A binder for this site on the RNA polymerase sigma-70 factor of Chitinophaga faces a mixed surface, where helices expose aliphatic and aromatic side chains among charged ones. It must cover the nonpolar groups without stranding the neighbouring charges away from water or a partner.

Target sequence: MQSFESYNDEQLFLLLQAGSNEAFNILFERYRKRLFLEAFTRLQNEEEANDIVQEVFMWLWNKRATLDIGNCLKPYLVRVVRNKVVDHVRKSTTARNHRQNYTWVADTHTNQLPMEAKELGKQLSEAINSITPASRLAFEQLYLQDKSLREIAIEMDINVQSVKNHIHRALKILRKNLKHSLS

Starting 68-residue minibinder: MLSKEYFFFLSKLLLEFLDEVDEGEDEVFDIFKKVFKGGPEDGIDVLYEELQKNPKVKELFLKFLKIN

A model of the two together, with the target as the first chain:
Amino acid sequence: MQSFESYNDEQLFLLLQAGSNEAFNILFERYRKRLFLEAFTRLQNEEEANDIVQEVFMWLWNKRATLDIGNCLKPYLVRVVRNKVVDHVRKSTTARNHRQNYTWVADTHTNQLPMEAKELGKQLSEAINSITPASRLAFEQLYLQDKSLREIAIEMDINVQSVKNHIHRALKILRKNLKHSLS
Amino acid sequence: MLSKEYFFFLSKLLLEFLDEVDEGEDEVFDIFKKVFKGGPEDGIDVLYEELQKNPKVKELFLKFLKIN
């Protein structure tokens, strides 16, 4: 029996398309934690996040023969997780609204933290203020509203590369400030 | 505290680091799970504290940040 653990995603995906359970299991173990965190960030529930990851892999197995992913398996899986999380949140929000009338009030009081941690939060808040409204809009549309880069580009009246640049610029600001604050 | 939108920026950056980690992936996963559980309110402070407790992860993360 041949081990495929050293194969790249493209090689494993071709084997998966041919029906290999081993390739499927390797891809699952390779990505389950990564996709879990993607879902957990919004859901804040381990069981729900695990359920989403299982749904994604069941869906991948069922669709394996018809998918044309090329070299883009990880970005594709991340997108599928994100879409399922959005749908899950809509369904959960609707169920919650049915059971309760509520207005969310942000919790403005948290445990006090060491001075060094509070300083990091302050420095990041200041850095975030330098992110332009355009970069904030591009990020929100991509990650929170599930719009394609092309849709964002059309709505902002700029090209797709400019949308990508807005996203990367915002992340670069965060990288710079984290590096400085943690050094 | 960070807004929900800015916490997603941080989250994307942390996930990019996780994608590049070759050794210690389980330790990084455990740290980031705690960060994400803290959310916009507590996540950045949890990150700071966990990195102080984990010098090897902190060193790797600082190196990742230098690459841009």

All structures and binding outcomes here are computed predictions, not measurements. Each mutant is compared with its parent sequence, the best design up to that point.

## Mutant 1: D42E

The replacement is D to E at position 42, a loop residue that grazes target T110. Carrying it, the binder is predicted to bind about as well as the parent sequence, which is retained. E42 finds no lasting partner, so its extra length probably goes unused.

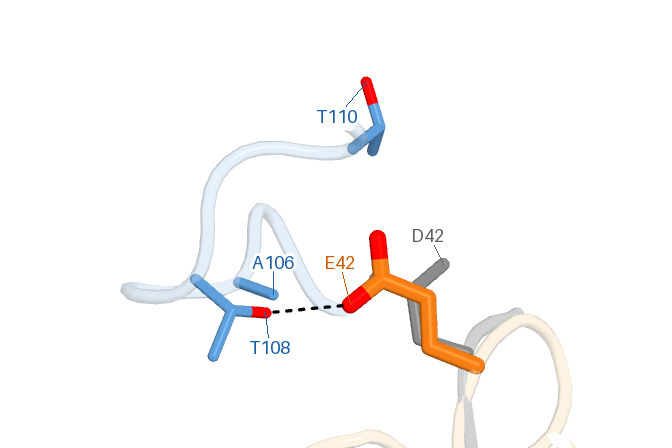
D42E near target A106, T108 and T110, with the old side chain gray, the new one orange and target residues blue. Each close-up shows one of several predicted models, with close polar atoms joined by dashes; some don't hold up in repeat predictions, and the text doesn't count them.

## Mutant 2: F36K

F to K at position 36 replaces a helix 2 residue that rests on target L37 and F40 and makes a backbone hydrogen bond to Q44. Per the model, this probably lowers affinity, and it is dropped. Lysine still reaches target L37 and F40 and hydrogen-bonds to T41, but likely covers this nonpolar patch less well than a ring.

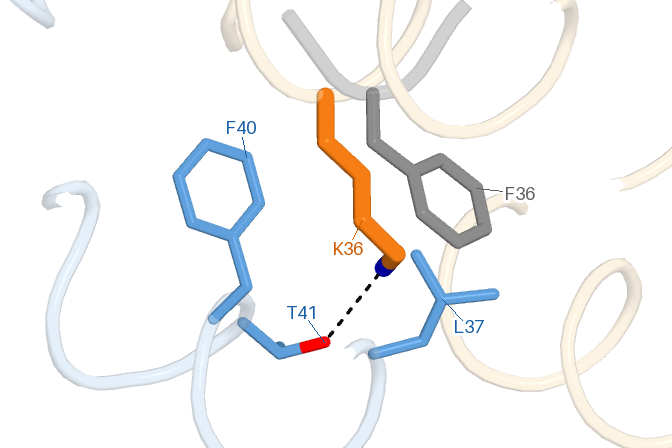
F36K with target L37, F40 and T41.

## Mutant 3: F61N

F to N at position 61 alters a helix 4 contact with target L178 and L182. Predicted binding afterwards is far weaker, so F61 stays. The mutant cannot be placed reliably on the target, leaving its contacts unknown. A small polar amide is presumably a poor partner for these leucines.

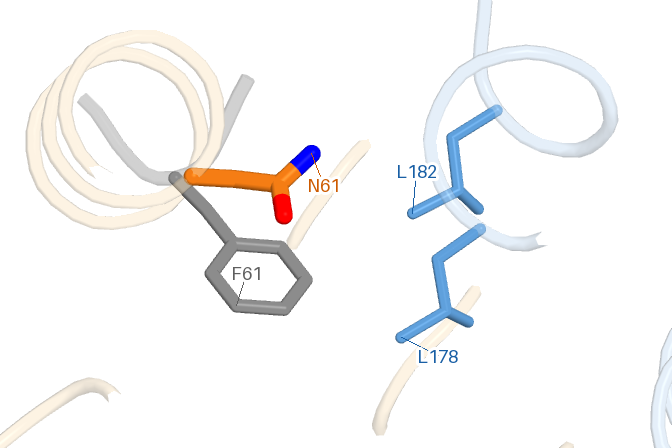
F61N with target L178 and L182.

## Mutant 4: Y6D, F8D, K12G, F36K

This mutant combines Y to D at position 6, F to D at 8, K to G at 12 and F to K at 36. On the target, the old residues touch I128; T41, R42 and L144; Y143; and L37, F40 and Q44, respectively. The model suggests that the set leaves affinity lower than before, and it is discarded.

Binder D6 hydrogen-bonds to target S125, D8 keeps only target L144, G12 scarcely reaches target Y143, and K36 hydrogen-bonds to target T41. Reduced nonpolar packing is a plausible cause, but only the position 36 replacement has been shown unfavorable alone.

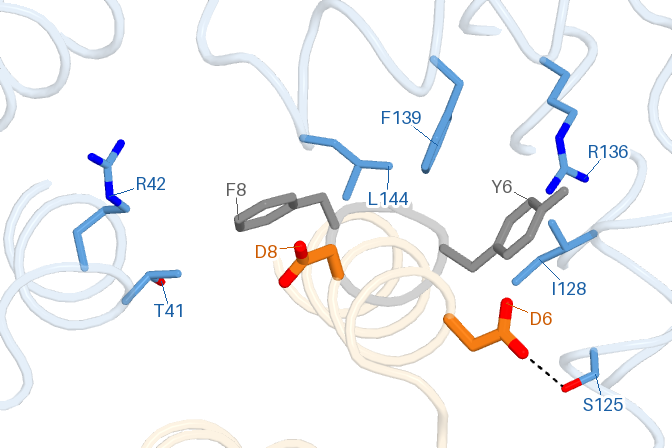
Y6D and F8D with target T41, R42, S125, I128 and L144.

## Mutant 5: L18F

L to F at position 18 enlarges a helix 1 residue that only brushes target L37. In predicted binding, the mutant far outperforms the parent sequence and takes its place. F18 lies against target K33, R34 and L37, and binder F32 now meets L37 too. The ring probably fills spare room between the leucine and the aliphatic stems of the basic residues.

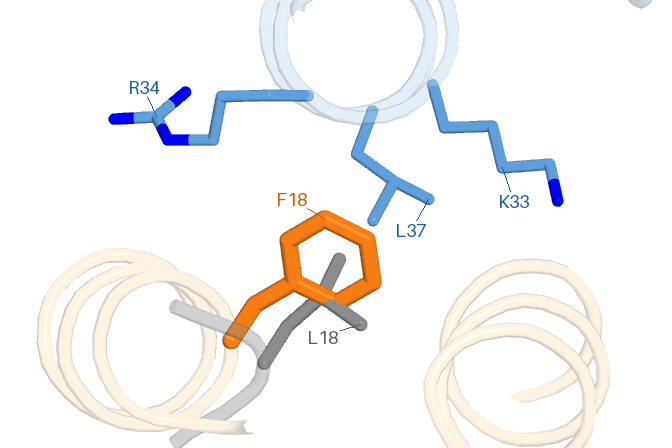
L18F with target K33, R34 and L37.

## Mutant 6: K66E

K to E at position 66 reverses a helix 4 charge in marginal contact with target K179. With this replacement, expected binding is about the same, and the parent sequence stands. E66 forms a salt bridge with target K179, but the cost of shedding water may cancel the attraction.

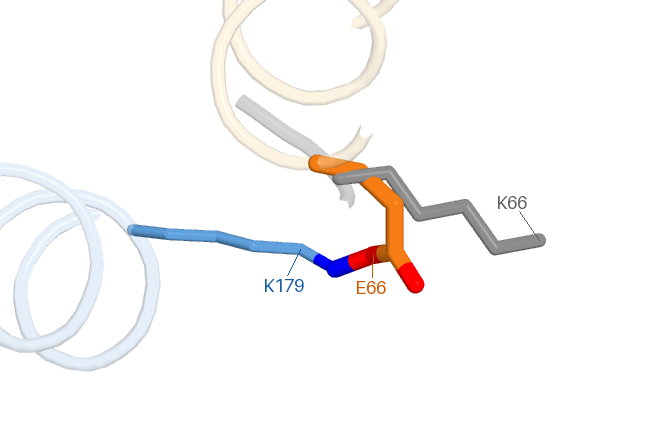
K66E with target K179.

## Mutant 7: K4V, Y6E, F32V, D42N

The replacements are K to V at position 4, Y to E at 6, F to V at 32 and D to N at 42. Beforehand, K4 has no stable partner, Y6 touches target L124 and I128, F32 touches target L37, and D42 skims target T110 and L113. Per the model, the set probably boosts affinity, and all four enter the parent sequence.

E6 hydrogen-bonds to target S125 and retains I128, V32 still meets target L37, and V4 and N42 make no persistent contact. Binder E20 gains a salt bridge to target R175. The new polar contacts may help, but no single replacement can be credited.

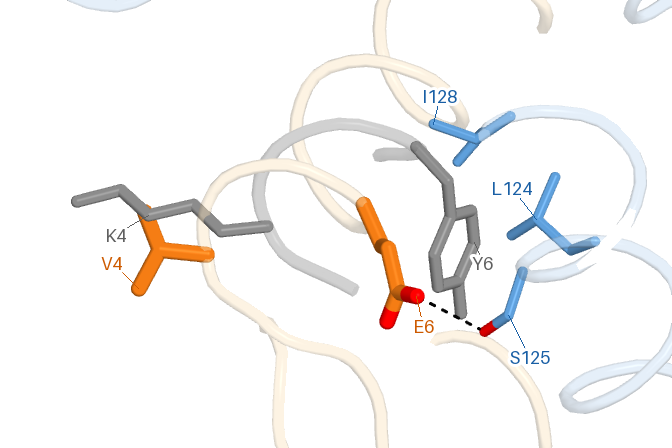
Y6E and K4V with target L124, S125 and I128.

## Mutant 8: Y48M

Y to M at position 48 removes a helix 3 ring lying on target P114, E116 and A117. Computed binding afterwards is essentially the same, so Y48 is kept. Methionine contacts target E116, A117 and L120, apparently trading one patch for a comparable one.

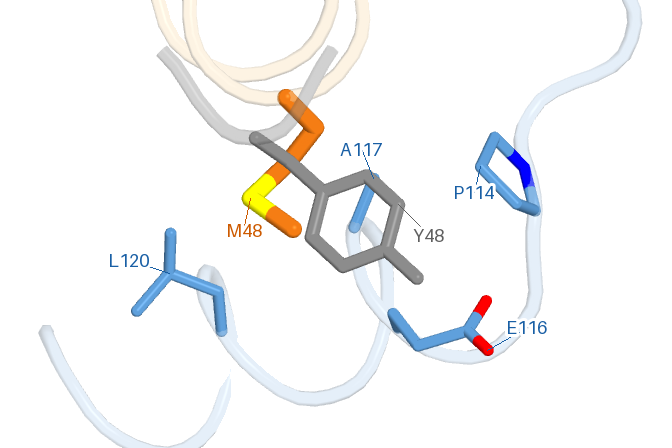
Y48M with target P114, E116, A117 and L120.

## Mutant 9: L15Q

L to Q at position 15 puts an amide where helix 1 meets target R34 and L37. The model suggests that this leaves affinity about where it was, and L15 remains. Glutamine gives up target L37 but hydrogen-bonds to R34 and T41, which may offset the lost packing.

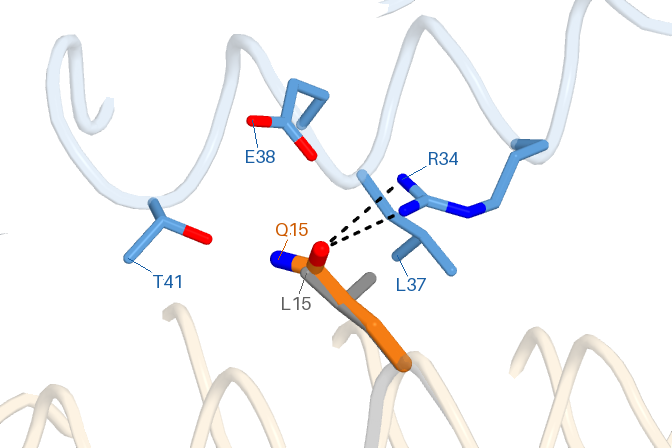
L15Q with target R34, L37, E38 and T41.

## Mutant 10: K12R

K to R at position 12 changes a helix 1 residue that touches target F139, Y143 and L171, close to the like charge of R34. The mutant is predicted to outperform the parent sequence and succeeds it. R12 keeps those neighbours, adding a salt bridge to target E38 and a hydrogen bond to Y143. Its longer reach and branched guanidinium group probably let it engage both.

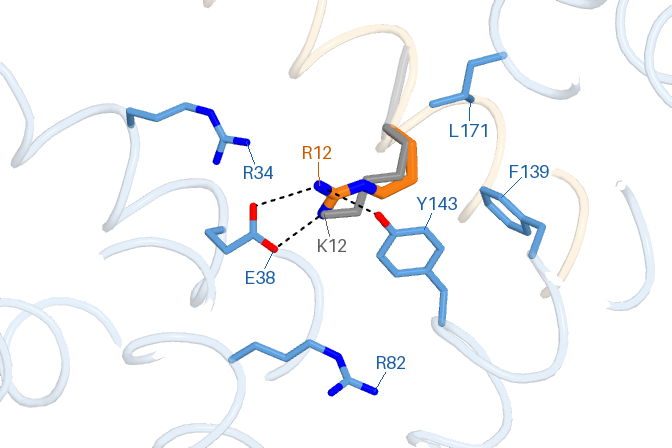
K12R with target R34, E38, F139, Y143 and L171.

## Mutant 11: F9G

F to G at position 9 removes a helix 1 side chain seated among target I128, I131, R136, F139 and L174. Carrying glycine, the binder is predicted to be weaker, and F9 is retained. G9 hardly reaches target F139 and L174, the binder shifts, and its R12 loses target F139 and L171. The ring likely anchors this helix, which glycine may also destabilize.

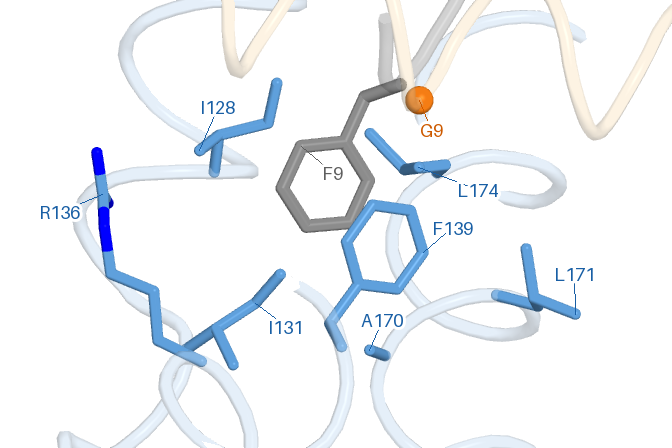
F9G with target I128, I131, R136, F139 and L174.

## Mutant 12: F29Y

F to Y at position 29 adds a hydroxyl to a helix 2 ring contacting target K33, F36 and L37. Per the model, this probably makes little difference to affinity, and it is not adopted. Tyrosine keeps the same partners, suggesting that the shared ring does the work.

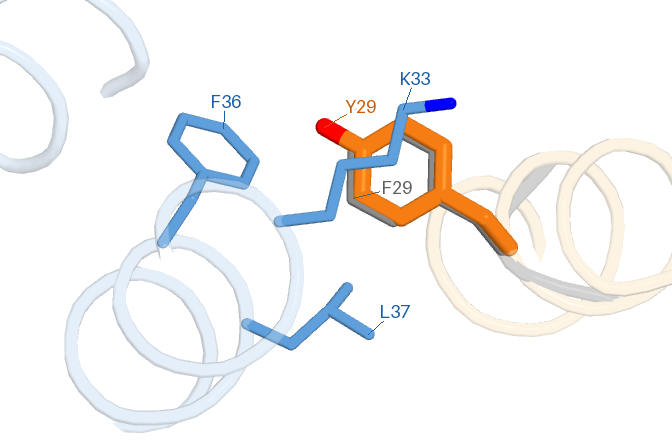
F29Y with target K33, F36 and L37.

## Mutant 13: I44Y

I to Y at position 44 enlarges a helix 3 residue facing target L120 and G121. Modelled binding afterwards is weaker, so I44 stays. Tyrosine touches both residues and hydrogen-bonds to their backbone, so these contacts do not explain the decline. Its bulk may fit awkwardly so near the target helix.

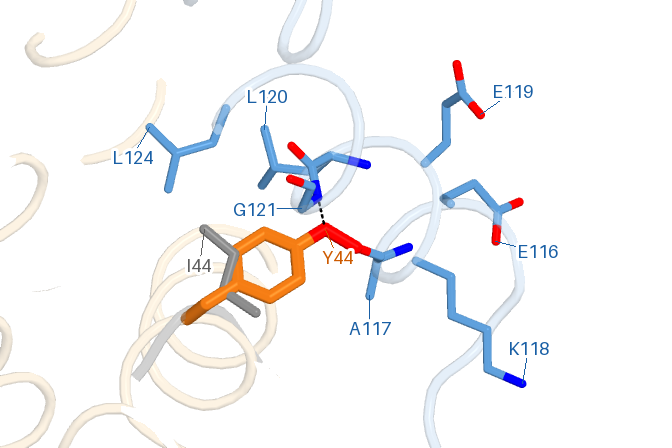
I44Y with target L120, G121 and their neighbours.

## Mutant 14: I67K

I to K at position 67 places a charge in the terminal loop, where isoleucine leans on target R175 and K176. The model suggests that affinity is left much as before, and the parent sequence is unchanged. K67 only grazes target R175, implying that the original packing contributes little.

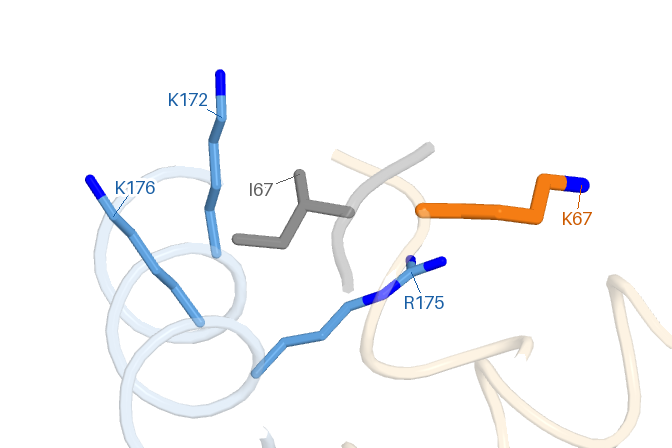
I67K with target K172, R175 and K176.

## Mutant 15: K33R

K to R at position 33 alters a helix 2 residue that touches target F36 and F40 and pairs with E46. In the prediction, the mutant roughly matches the parent sequence and is set aside. Arginine loses target F40 but keeps F36 and the E46 salt bridge, so either cation seems adequate.

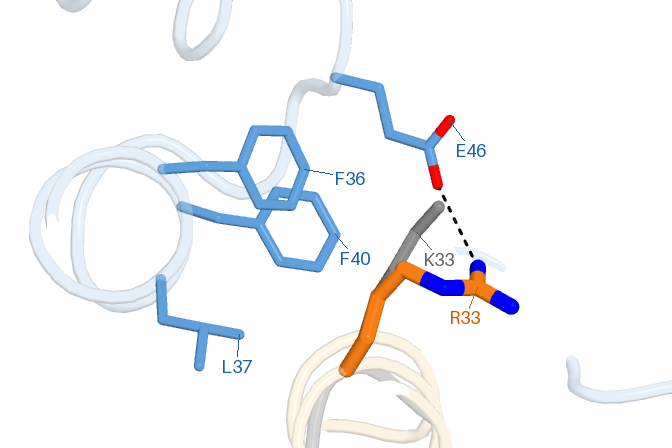
K33R with target F36, L37, F40 and E46.

## Mutant 16: F8I

F to I at position 8 replaces a helix 1 ring against target T41, F139 and L144. Carrying isoleucine, the binder is expected to bind much like the parent sequence, which keeps F8. I8 contacts target F139, Y143 and L144, so a branched nonpolar side chain apparently suffices.

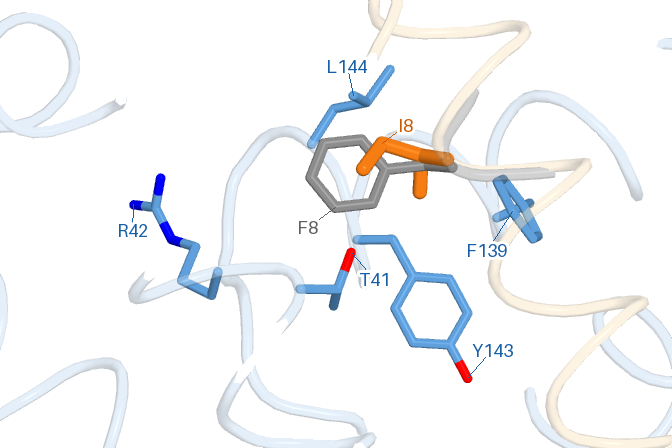
F8I with target T41, F139, Y143 and L144.

## The top-ranked design

The best design combines the replacements of mutants 5, 7 and 10, and its predicted binding is far better than that of the starting design.

Final sequence: MLSVEEFFFLSRLLLEFFDEVDEGEDEVFDIVKKVFKGGPENGIDVLYEELQKNPKVKELFLKFLKIN

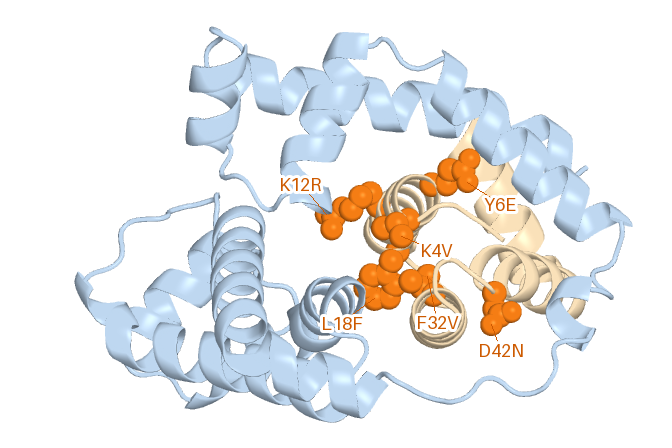
The final complex, with the target pale blue, the binder pale orange and side chains that differ from the start as orange spheres.

## What the target favors

The predictions favor large nonpolar side chains at four binder positions: F9 among target I128, I131, F139 and L174; F18 against target K33, R34 and L37; F36 on target L37 and F40; and F61 by target L182. At position 12 they prefer arginine to lysine, probably because it links target E38 and Y143. Binder V4, E6, V32 and N42 are supported only as a group. The acidic binder residues D19, E20 and D26 pair with basic target residues, though their contributions are untested.

Binder positions 8, 29 and 48 tolerate the other largely nonpolar residues tried, position 15 accepts glutamine, and position 33 takes either lysine or arginine. The predictions argue against glycine at 9, lysine at 36, tyrosine at 44 and asparagine at 61. An added hydrogen bond or salt bridge does not by itself assure higher predicted affinity, and the favored designs make theirs with the nonpolar anchors intact.